Scientist: How does the starting antibody Fv sit on its target, the sulfurtransferase complex subunit TusB from Idiomarina?

Target: MNTLHWVRDNSLSAWLEMHSHLLGQDDAFLVSEQALKTLPDSSPVAQTIYARKSDIESSKATEPSYLVVKSDAEWVELVLSFQQQMTW

Starting design: VH: QITLKESGPTLVKPTQTLTLTCSFSGFSLDEPLVGVGWIRQPPGKALEWLALIFRHGNGHHTTSLKTRLTISKDTSKNQVVLTMTNMDPVDTATYYCARAVVHDSNLSISFDIWGQGTTVTVSS VL: ELVLTQPPSVSAAPGQKVTISCSGSSSNIGRGYVSWYQQLPGTAPKLLIYDNNKRPSGIPDRFSGSKSGTSATLGITGLQTGDEADYYCGTLDIFQFEWVFGGGTELTVL

This is the structural model for those sequences.
Amino acid sequence: MNTLHWVRDNSLSAWLEMHSHLLGQDDAFLVSEQALKTLPDSSPVAQTIYARKSDIESSKATEPSYLVVKSDAEWVELVLSFQQQMTW
Amino acid sequence: QITLKESGPTLVKPTQTLTLTCSFSGFSLDEPLVGVGWIRQPPGKALEWLALIFRHGNGHHTTSLKTRLTISKDTSKNQVVLTMTNMDPVDTATYYCARAVVHDSNLSISFDIWGQGTTVTVSS
Amino acid sequence: ELVLTQPPSVSAAPGQKVTISCSGSSSNIGRGYVSWYQQLPGTAPKLLIYDNNKRPSGIPDRFSGSKSGTSATLGITGLQTGDEADYYCGTLDIFQFEWVFGGGTELTVL
Repeated sequence: MNTLHWVRDNSLSAWLEMHSHLLGQDDAFLVSEQALKTLPDSSPVAQTIYARKSDIESSKATEPSYLVVKSDAEWVELVLSFQQQMTW
Repeated sequence: QITLKESGPTLVKPTQTLTLTCSFSGFSLDEPLVGVGWIRQPPGKALEWLALIFRHGNGHHTTSLKTRLTISKDTSKNQVVLTMTNMDPVDTATYYCARAVVHDSNLSISFDIWGQGTTVTVSS
Repeated sequence: ELVLTQPPSVSAAPGQKVTISCSGSSSNIGRGYVSWYQQLPGTAPKLLIYDNNKRPSGIPDRFSGSKSGTSATLGITGLQTGDEADYYCGTLDIFQFEWVFGGGTELTVL
């Protein structure tokens, strides 16, 4: 089972401290809001970290090189392509 | 012209497994942003969402029933199947399938076309 | 389980206006998009409003929707006896990633 972890209100670092035991090898992250704004300069995980382009533009967040950016249409398809979605 | 129709048994006994089929025409589950959901309504009560499936084939289920529900599709037959295990008299309801549409660029979902519903009674 | 809150019933005379409220939380109405459904007696539900305030083709403009904060409202003007029905709001709860309906509102046209 692959899970998309949609992290919004907490930083990704805080999520990892509390929930890293839930992280599967085929999982991925989608970051928005606070999680997007607080991304570290280098990736803290092996899994792909996605963000929506319009979220980046509206928040004026820094775009680390590891961040995989999706257009609005791509983003909806991405969310629906995972077996499970968990929002944090 | 888009249509959906529910089919399956109208009477089941407690503990049995219910299998319902939604047969639809006028759209395909190969299309992006289109799905099929199952909703039930006990007599005189509110609508209750059960499950939803899109072209990717991944089932999404209401948390309270997810261990009892399976949703799957057969795209070539334009069918979606709902299976619900361990039926109980409280599961007596009209069961609807409906087309789900995701409105562009957002997770704005609506059920825009509904089947007529099929009434399932769970009784000894 | 997860249910949006609607008043159980509302009523008004033909020609009048009514509003039906739908209250939720930040995880559903607040961050999501509301749709409204009409269920005439003995029939399947029918979509009235989607994307908070948009009407499908064939829905007259006397039906309207709006959203503010964690609440949504369905407005019906020029009430007709054929509008007697149950009305449901619905939205995706993005924290649970599951659909949720309101408890329904019975509209009576006196």

Colleague: All structures and binding changes here are computed, not measured. HC and LC mark the binder's heavy and light chains, each numbered sequentially; residues without a chain label are the target's.

Along a target helix, HC Leu33 packs against Val76, HC Phe54 against Leu80, and HC Leu107 against Trp75 and Val79, plus nearby Trp6. HC Arg55 forms a salt bridge with Glu77, which also hydrogen-bonds to HC His56, while HC Ser105 and HC Asn106 hydrogen-bond to Arg52. LC Ile94, LC Phe95 and LC Phe97 meet the strand carrying Gln85 and Thr87, and LC Arg31 lies by Arg8 and Glu33.

Scientist: Is LC R31S+I94Y better, worse or the same as this parent sequence?

Colleague: Worse, by prediction. LC Arg31 pairs with Glu33 and rests against Arg8 despite their like charges; serine only grazes Arg8. LC Tyr94 keeps the backbone hydrogen bond to Thr87 and adds packing against Trp6, but HC His56 loses its bond to the Leu80 backbone. Leaving LC position 31 without any salt bridge may contribute.

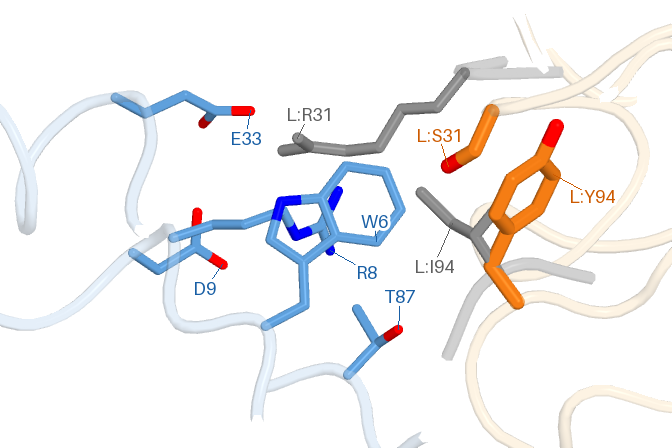
LC R31S+I94Y, with old side chains gray, new ones orange, and target residues including Trp6, Arg8, Glu33 and Thr87 blue. These views use one predicted model apiece and draw its polar contacts as dashes; the text follows the consensus of the predictions, so the two can differ.

Scientist: Does HC N58I+N106F + LC F97L weaken the hold?

Colleague: Yes, the predicted hold is far weaker, with no reliable placement of the binder. In the parent sequence, HC Asn58 hydrogen-bonds to the Ser81 and Phe82 backbone, HC Asn106 bonds to Arg52, and LC Phe97 covers Val79 and Gln85. Hydrophobic side chains cannot make those bonds, and leucine offers less surface than phenylalanine.

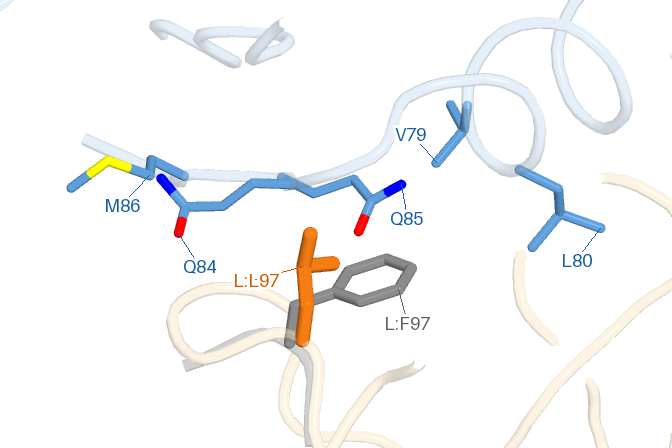
LC F97L, overlaid on the parent pose, near Val79, Leu80 and Gln85.

Scientist: Does HC L33T+F54I+G59V improve binding?

Colleague: No, modelled binding is much worse, and the pose is uncertain. Smaller, branched side chains may pack less well where HC Leu33 meets Val76 and HC Phe54 meets Leu80. HC Gly59 has no steady contact, though valine could restrict its loop.

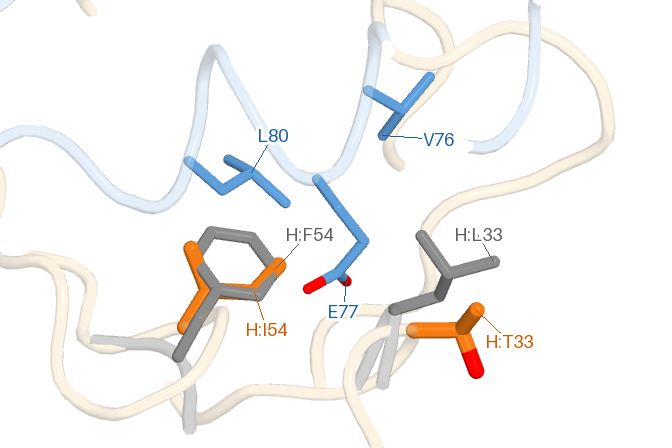
HC L33T+F54I, placed on the parent pose, beside Val76, Glu77 and Leu80.

Scientist: Good or bad for binding: HC P32I+L33F + LC F97E?

Colleague: Very bad, the prediction says, and no dependable pose emerges. HC Pro32 only brushes Glu77 but may shape its loop. Phenylalanine could crowd Val76, and glutamate puts a charge where LC Phe97 meets hydrophobic Val79.

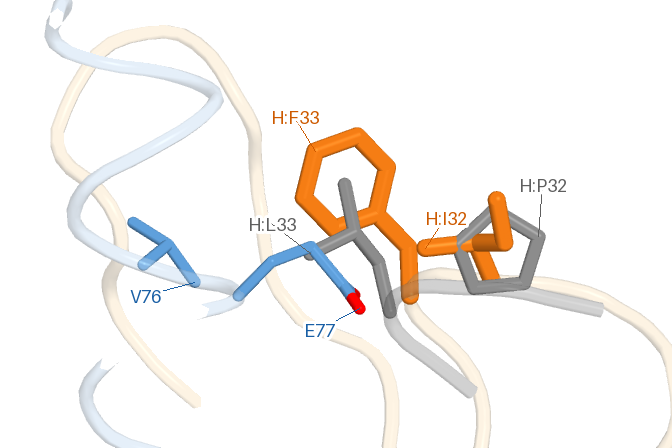
HC P32I+L33F, overlaid on the parent pose, beside Val76 and Glu77.

Scientist: How does LC R31N+I94A compare with the parent sequence?

Colleague: It is predicted to be worse. LC Asn31 holds neither Arg8 nor Glu33, while LC Ala94 keeps the backbone bond to Thr87. HC Pro32 and HC Leu33 gain contacts with Glu77, but HC His56 loses its bond to Leu80. Again, a neutral residue at LC position 31 may be a cost.

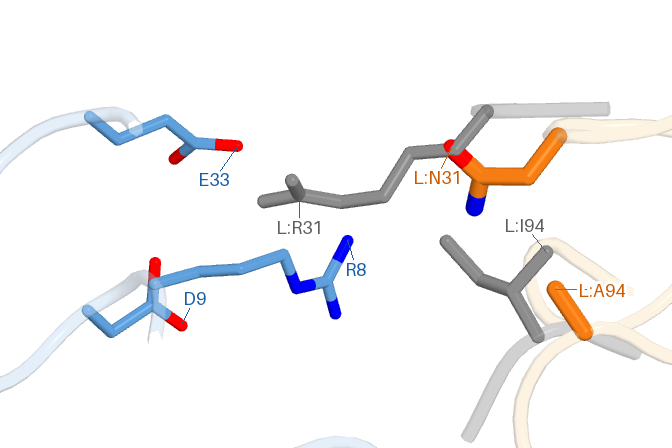
LC R31N+I94A with Arg8, Asp9 and Glu33.

Scientist: Does HC G59Y+L107V loosen the grip?

Colleague: Yes, the computed grip loosens greatly, leaving the binder's position unclear. Valine may be too short to span Trp6, Trp75 and Val79 as HC Leu107 does. Tyrosine also adds bulk where the glycine has no steady contact.

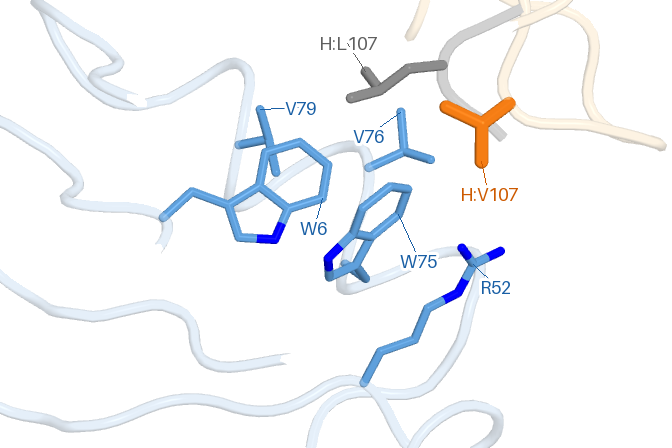
HC L107V, placed on the parent pose, among Trp6, Trp75 and Val79.

Scientist: Does binding go up with HC S105H + LC F97Y?

Colleague: No, predicted binding drops sharply, and the new contacts cannot be trusted. Histidine may fit poorly where small HC Ser105 lies against Asp72. Tyrosine adds a hydroxyl to the ring by Val79, which could be costly if buried without a partner.

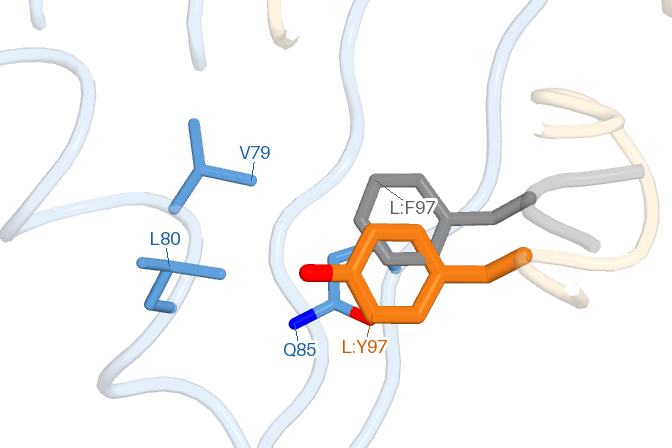
LC F97Y beside Val79, Leu80 and Gln85.

Scientist: Is LC I94E+F97R good or bad?

Colleague: Very bad in the prediction, with no settled pose. LC Ile94 bonds to Thr87 through its backbone, and LC Phe97 lies against Val79 and Gln85. Both hydrophobic side chains become charged, and shedding water from those charges may be expensive.

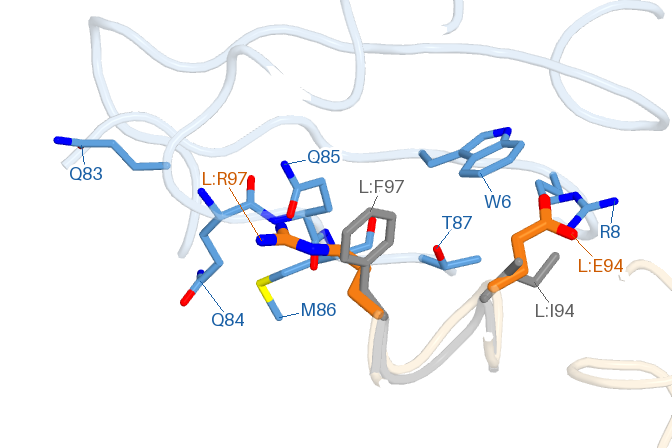
LC I94E+F97R, overlaid on the parent pose, near Trp6, Arg8, Gln85 and Thr87.

Scientist: Better, worse or the same with HC S108A + LC R31E+Q96R?

Colleague: Better, as predicted, so this variant becomes the parent sequence. LC Glu31 forms a salt bridge with Arg8, turning repulsion into attraction, although the Glu33 pairing goes. The other two positions have no steady contact before or after. The charge reversal is a plausible explanation, but no variant isolates it.

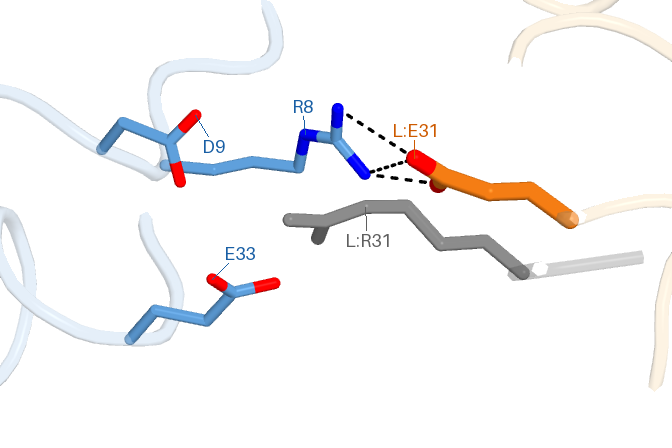
LC R31E with Arg8, Asp9 and Glu33.

Scientist: Does HC H60S + LC I94H reduce the hold?

Colleague: Yes, the expected hold is much reduced, and the placement is unreliable. HC His60 only skims Phe82, Gln83 and Gln85. In this parent sequence, LC Ile94 packs against Trp6 besides bonding to Thr87, and polar histidine may suit that spot less well.

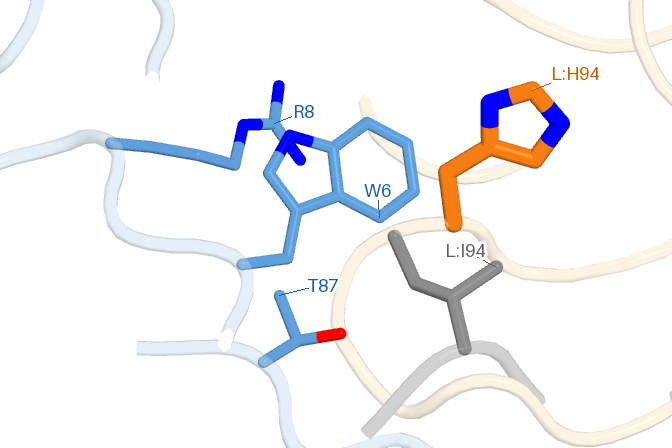
LC I94H near Trp6, Arg8 and Thr87.

Scientist: Does HC H56D+S105D + LC I29T bind better?

Colleague: No, it is predicted to bind far worse, without a clear pose. HC His56 bonds to Glu77 and HC Ser105 touches Asp72, so each aspartate would face another acid, probably with repulsion. LC Ile29 has no steady contact to lose.

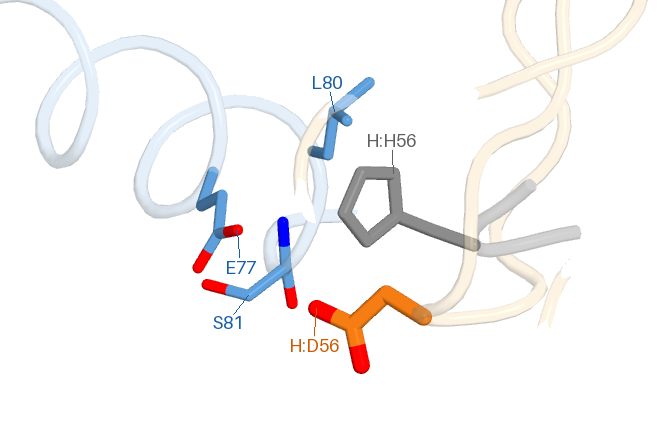
HC H56D beside Glu77, Leu80 and Ser81.

Scientist: Good or bad: HC L33I+S105N?

Colleague: Good for predicted binding, and both edits join the parent sequence. HC Asn105 keeps serine's backbone bond to Arg52 and contact with Asp72, and also reaches Ala73. HC Ile33 only grazes Val76 and Glu77, where leucine packs and makes a backbone bond, respectively. The added contact may outweigh those losses, but the contacts alone do not settle it.

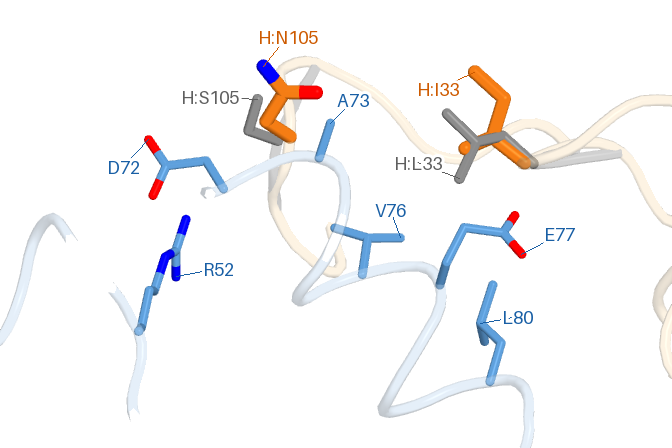
HC L33I+S105N with Arg52, Asp72, Ala73, Val76 and Glu77.

Scientist: Is HC N106E + LC E98F better or worse than that parent sequence?

Colleague: Better in the prediction, and both edits carry forward. HC Glu106 turns a hydrogen bond with Arg52 into a salt bridge. LC position 98 has no steady contact either way, yet nearby LC Phe95 and LC Arg96 gain hydrogen bonds to the Thr87 backbone. LC Arg96 also packs against Met86, while LC Phe97 leaves Val79. Charge pairing and a resettled loop could both contribute.

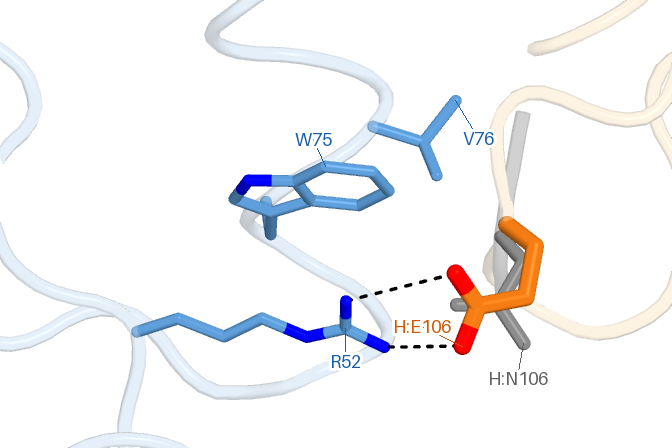
HC N106E with Arg52, Trp75 and Val76.

Scientist: Does HC I33G+H56N weaken the hold?

Colleague: Yes, the modelled hold is far weaker. In the current parent sequence, HC Ile33 makes a backbone bond to Glu77, which glycine hardly touches. HC Asn56 keeps the Leu80 backbone bond and Ser81 contact, but loses histidine's bond to Glu77 and packing against Leu80. Losing both bonds to Glu77 probably matters.

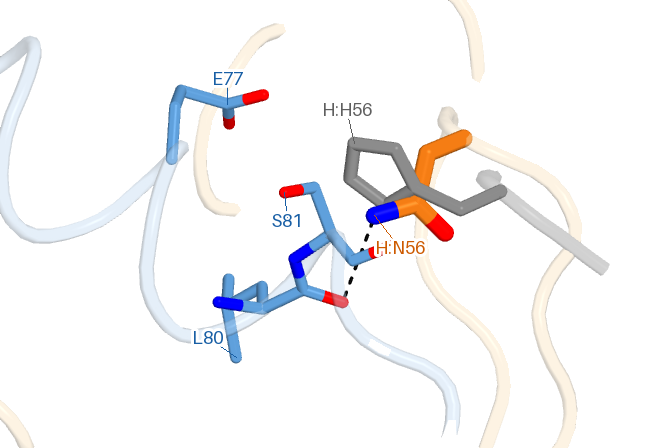
HC H56N beside Glu77, Leu80 and Ser81.

Scientist: Does HC N58S+L107I raise binding?

Colleague: No, computed binding falls steeply. HC Ser58 loses asparagine's bond to the Ser81 backbone and scarcely reaches Gln83. HC Ile107 keeps Trp75 and Val79 and adds Val76, but HC His56 loses its bond and packing with Leu80. The damage seems to centre on the helix's end.

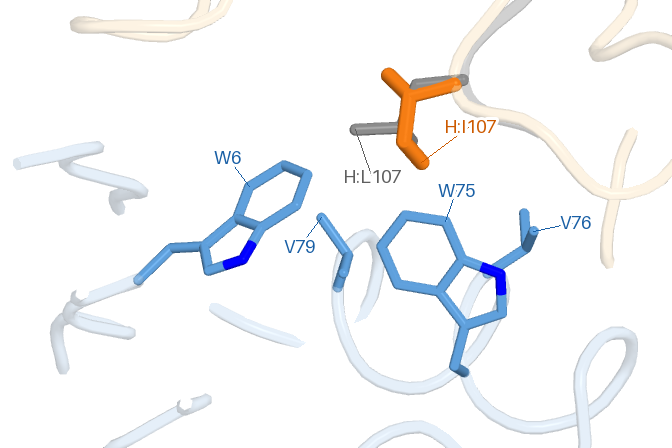
HC L107I among Trp6, Trp75, Val76 and Val79.

Scientist: Is HC F54D + LC R96T good or bad?

Colleague: Very bad for predicted binding, with no trustworthy pose. Aspartate puts a charge where HC Phe54 covers hydrophobic Leu80, and threonine is probably too short to reproduce the contacts of LC Arg96 with Met86 and Thr87.

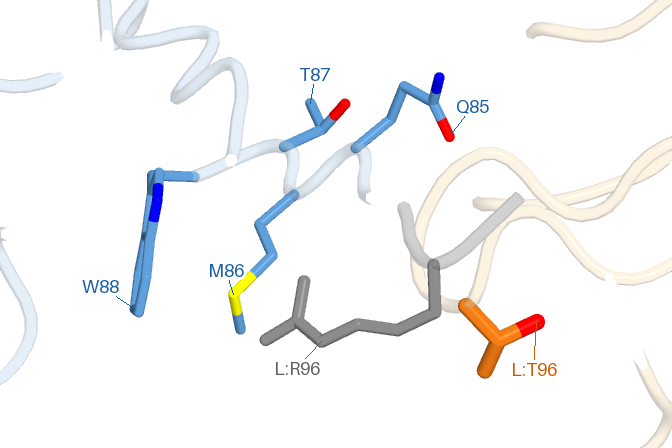
LC R96T, placed on the parent pose, near Gln85, Met86, Thr87 and Trp88.

Scientist: Which design is best overall?

Colleague: The one carrying HC L33I+S105N+N106E+S108A and LC R31E+Q96R+E98F. It is predicted to bind far better than the start, with a confidently modelled interface.

Final design: VH: QITLKESGPTLVKPTQTLTLTCSFSGFSLDEPIVGVGWIRQPPGKALEWLALIFRHGNGHHTTSLKTRLTISKDTSKNQVVLTMTNMDPVDTATYYCARAVVHDNELAISFDIWGQGTTVTVSS VL: ELVLTQPPSVSAAPGQKVTISCSGSSSNIGEGYVSWYQQLPGTAPKLLIYDNNKRPSGIPDRFSGSKSGTSATLGITGLQTGDEADYYCGTLDIFRFFWVFGGGTELTVL

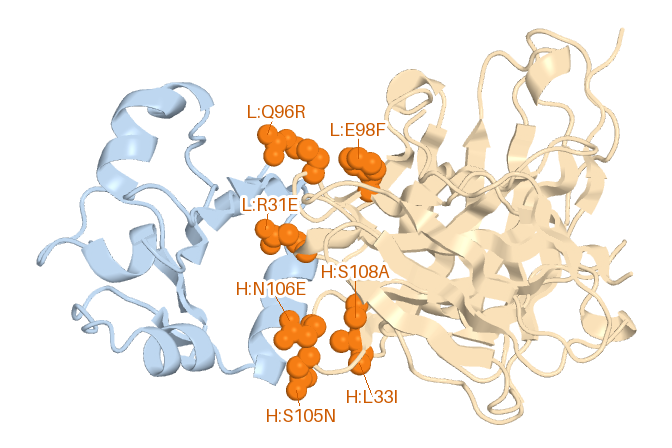
The final complex, with the target pale blue, the binder pale orange, and side chains that differ from the start as orange spheres.

Scientist: What does this target want from a binder?

Colleague: The predictions favor complementary charges: glutamates at LC 31 and HC 106 facing Arg8 and Arg52, and the unedited HC Arg55 facing Glu77. They favor hydrophobic cover on the helix, with HC Leu107 on Trp75 and Val79, HC Val102 on Val76, and HC Phe54 and LC Phe97 on Leu80.

Around that core, they favor hydrogen bonds with the proper reach: HC His56 to Glu77 and Leu80, HC Asn58 to Ser81, and LC positions 94 to 96 to Thr87. Neutral HC Asn105 suits the surface at Asp72 and Ala73.

They disfavor acids facing Asp72 or Glu77, shorter side chains at HC 56 and 58, and replacing either phenylalanine on Leu80. Every variant combines edits, so each preference for a single position remains an inference.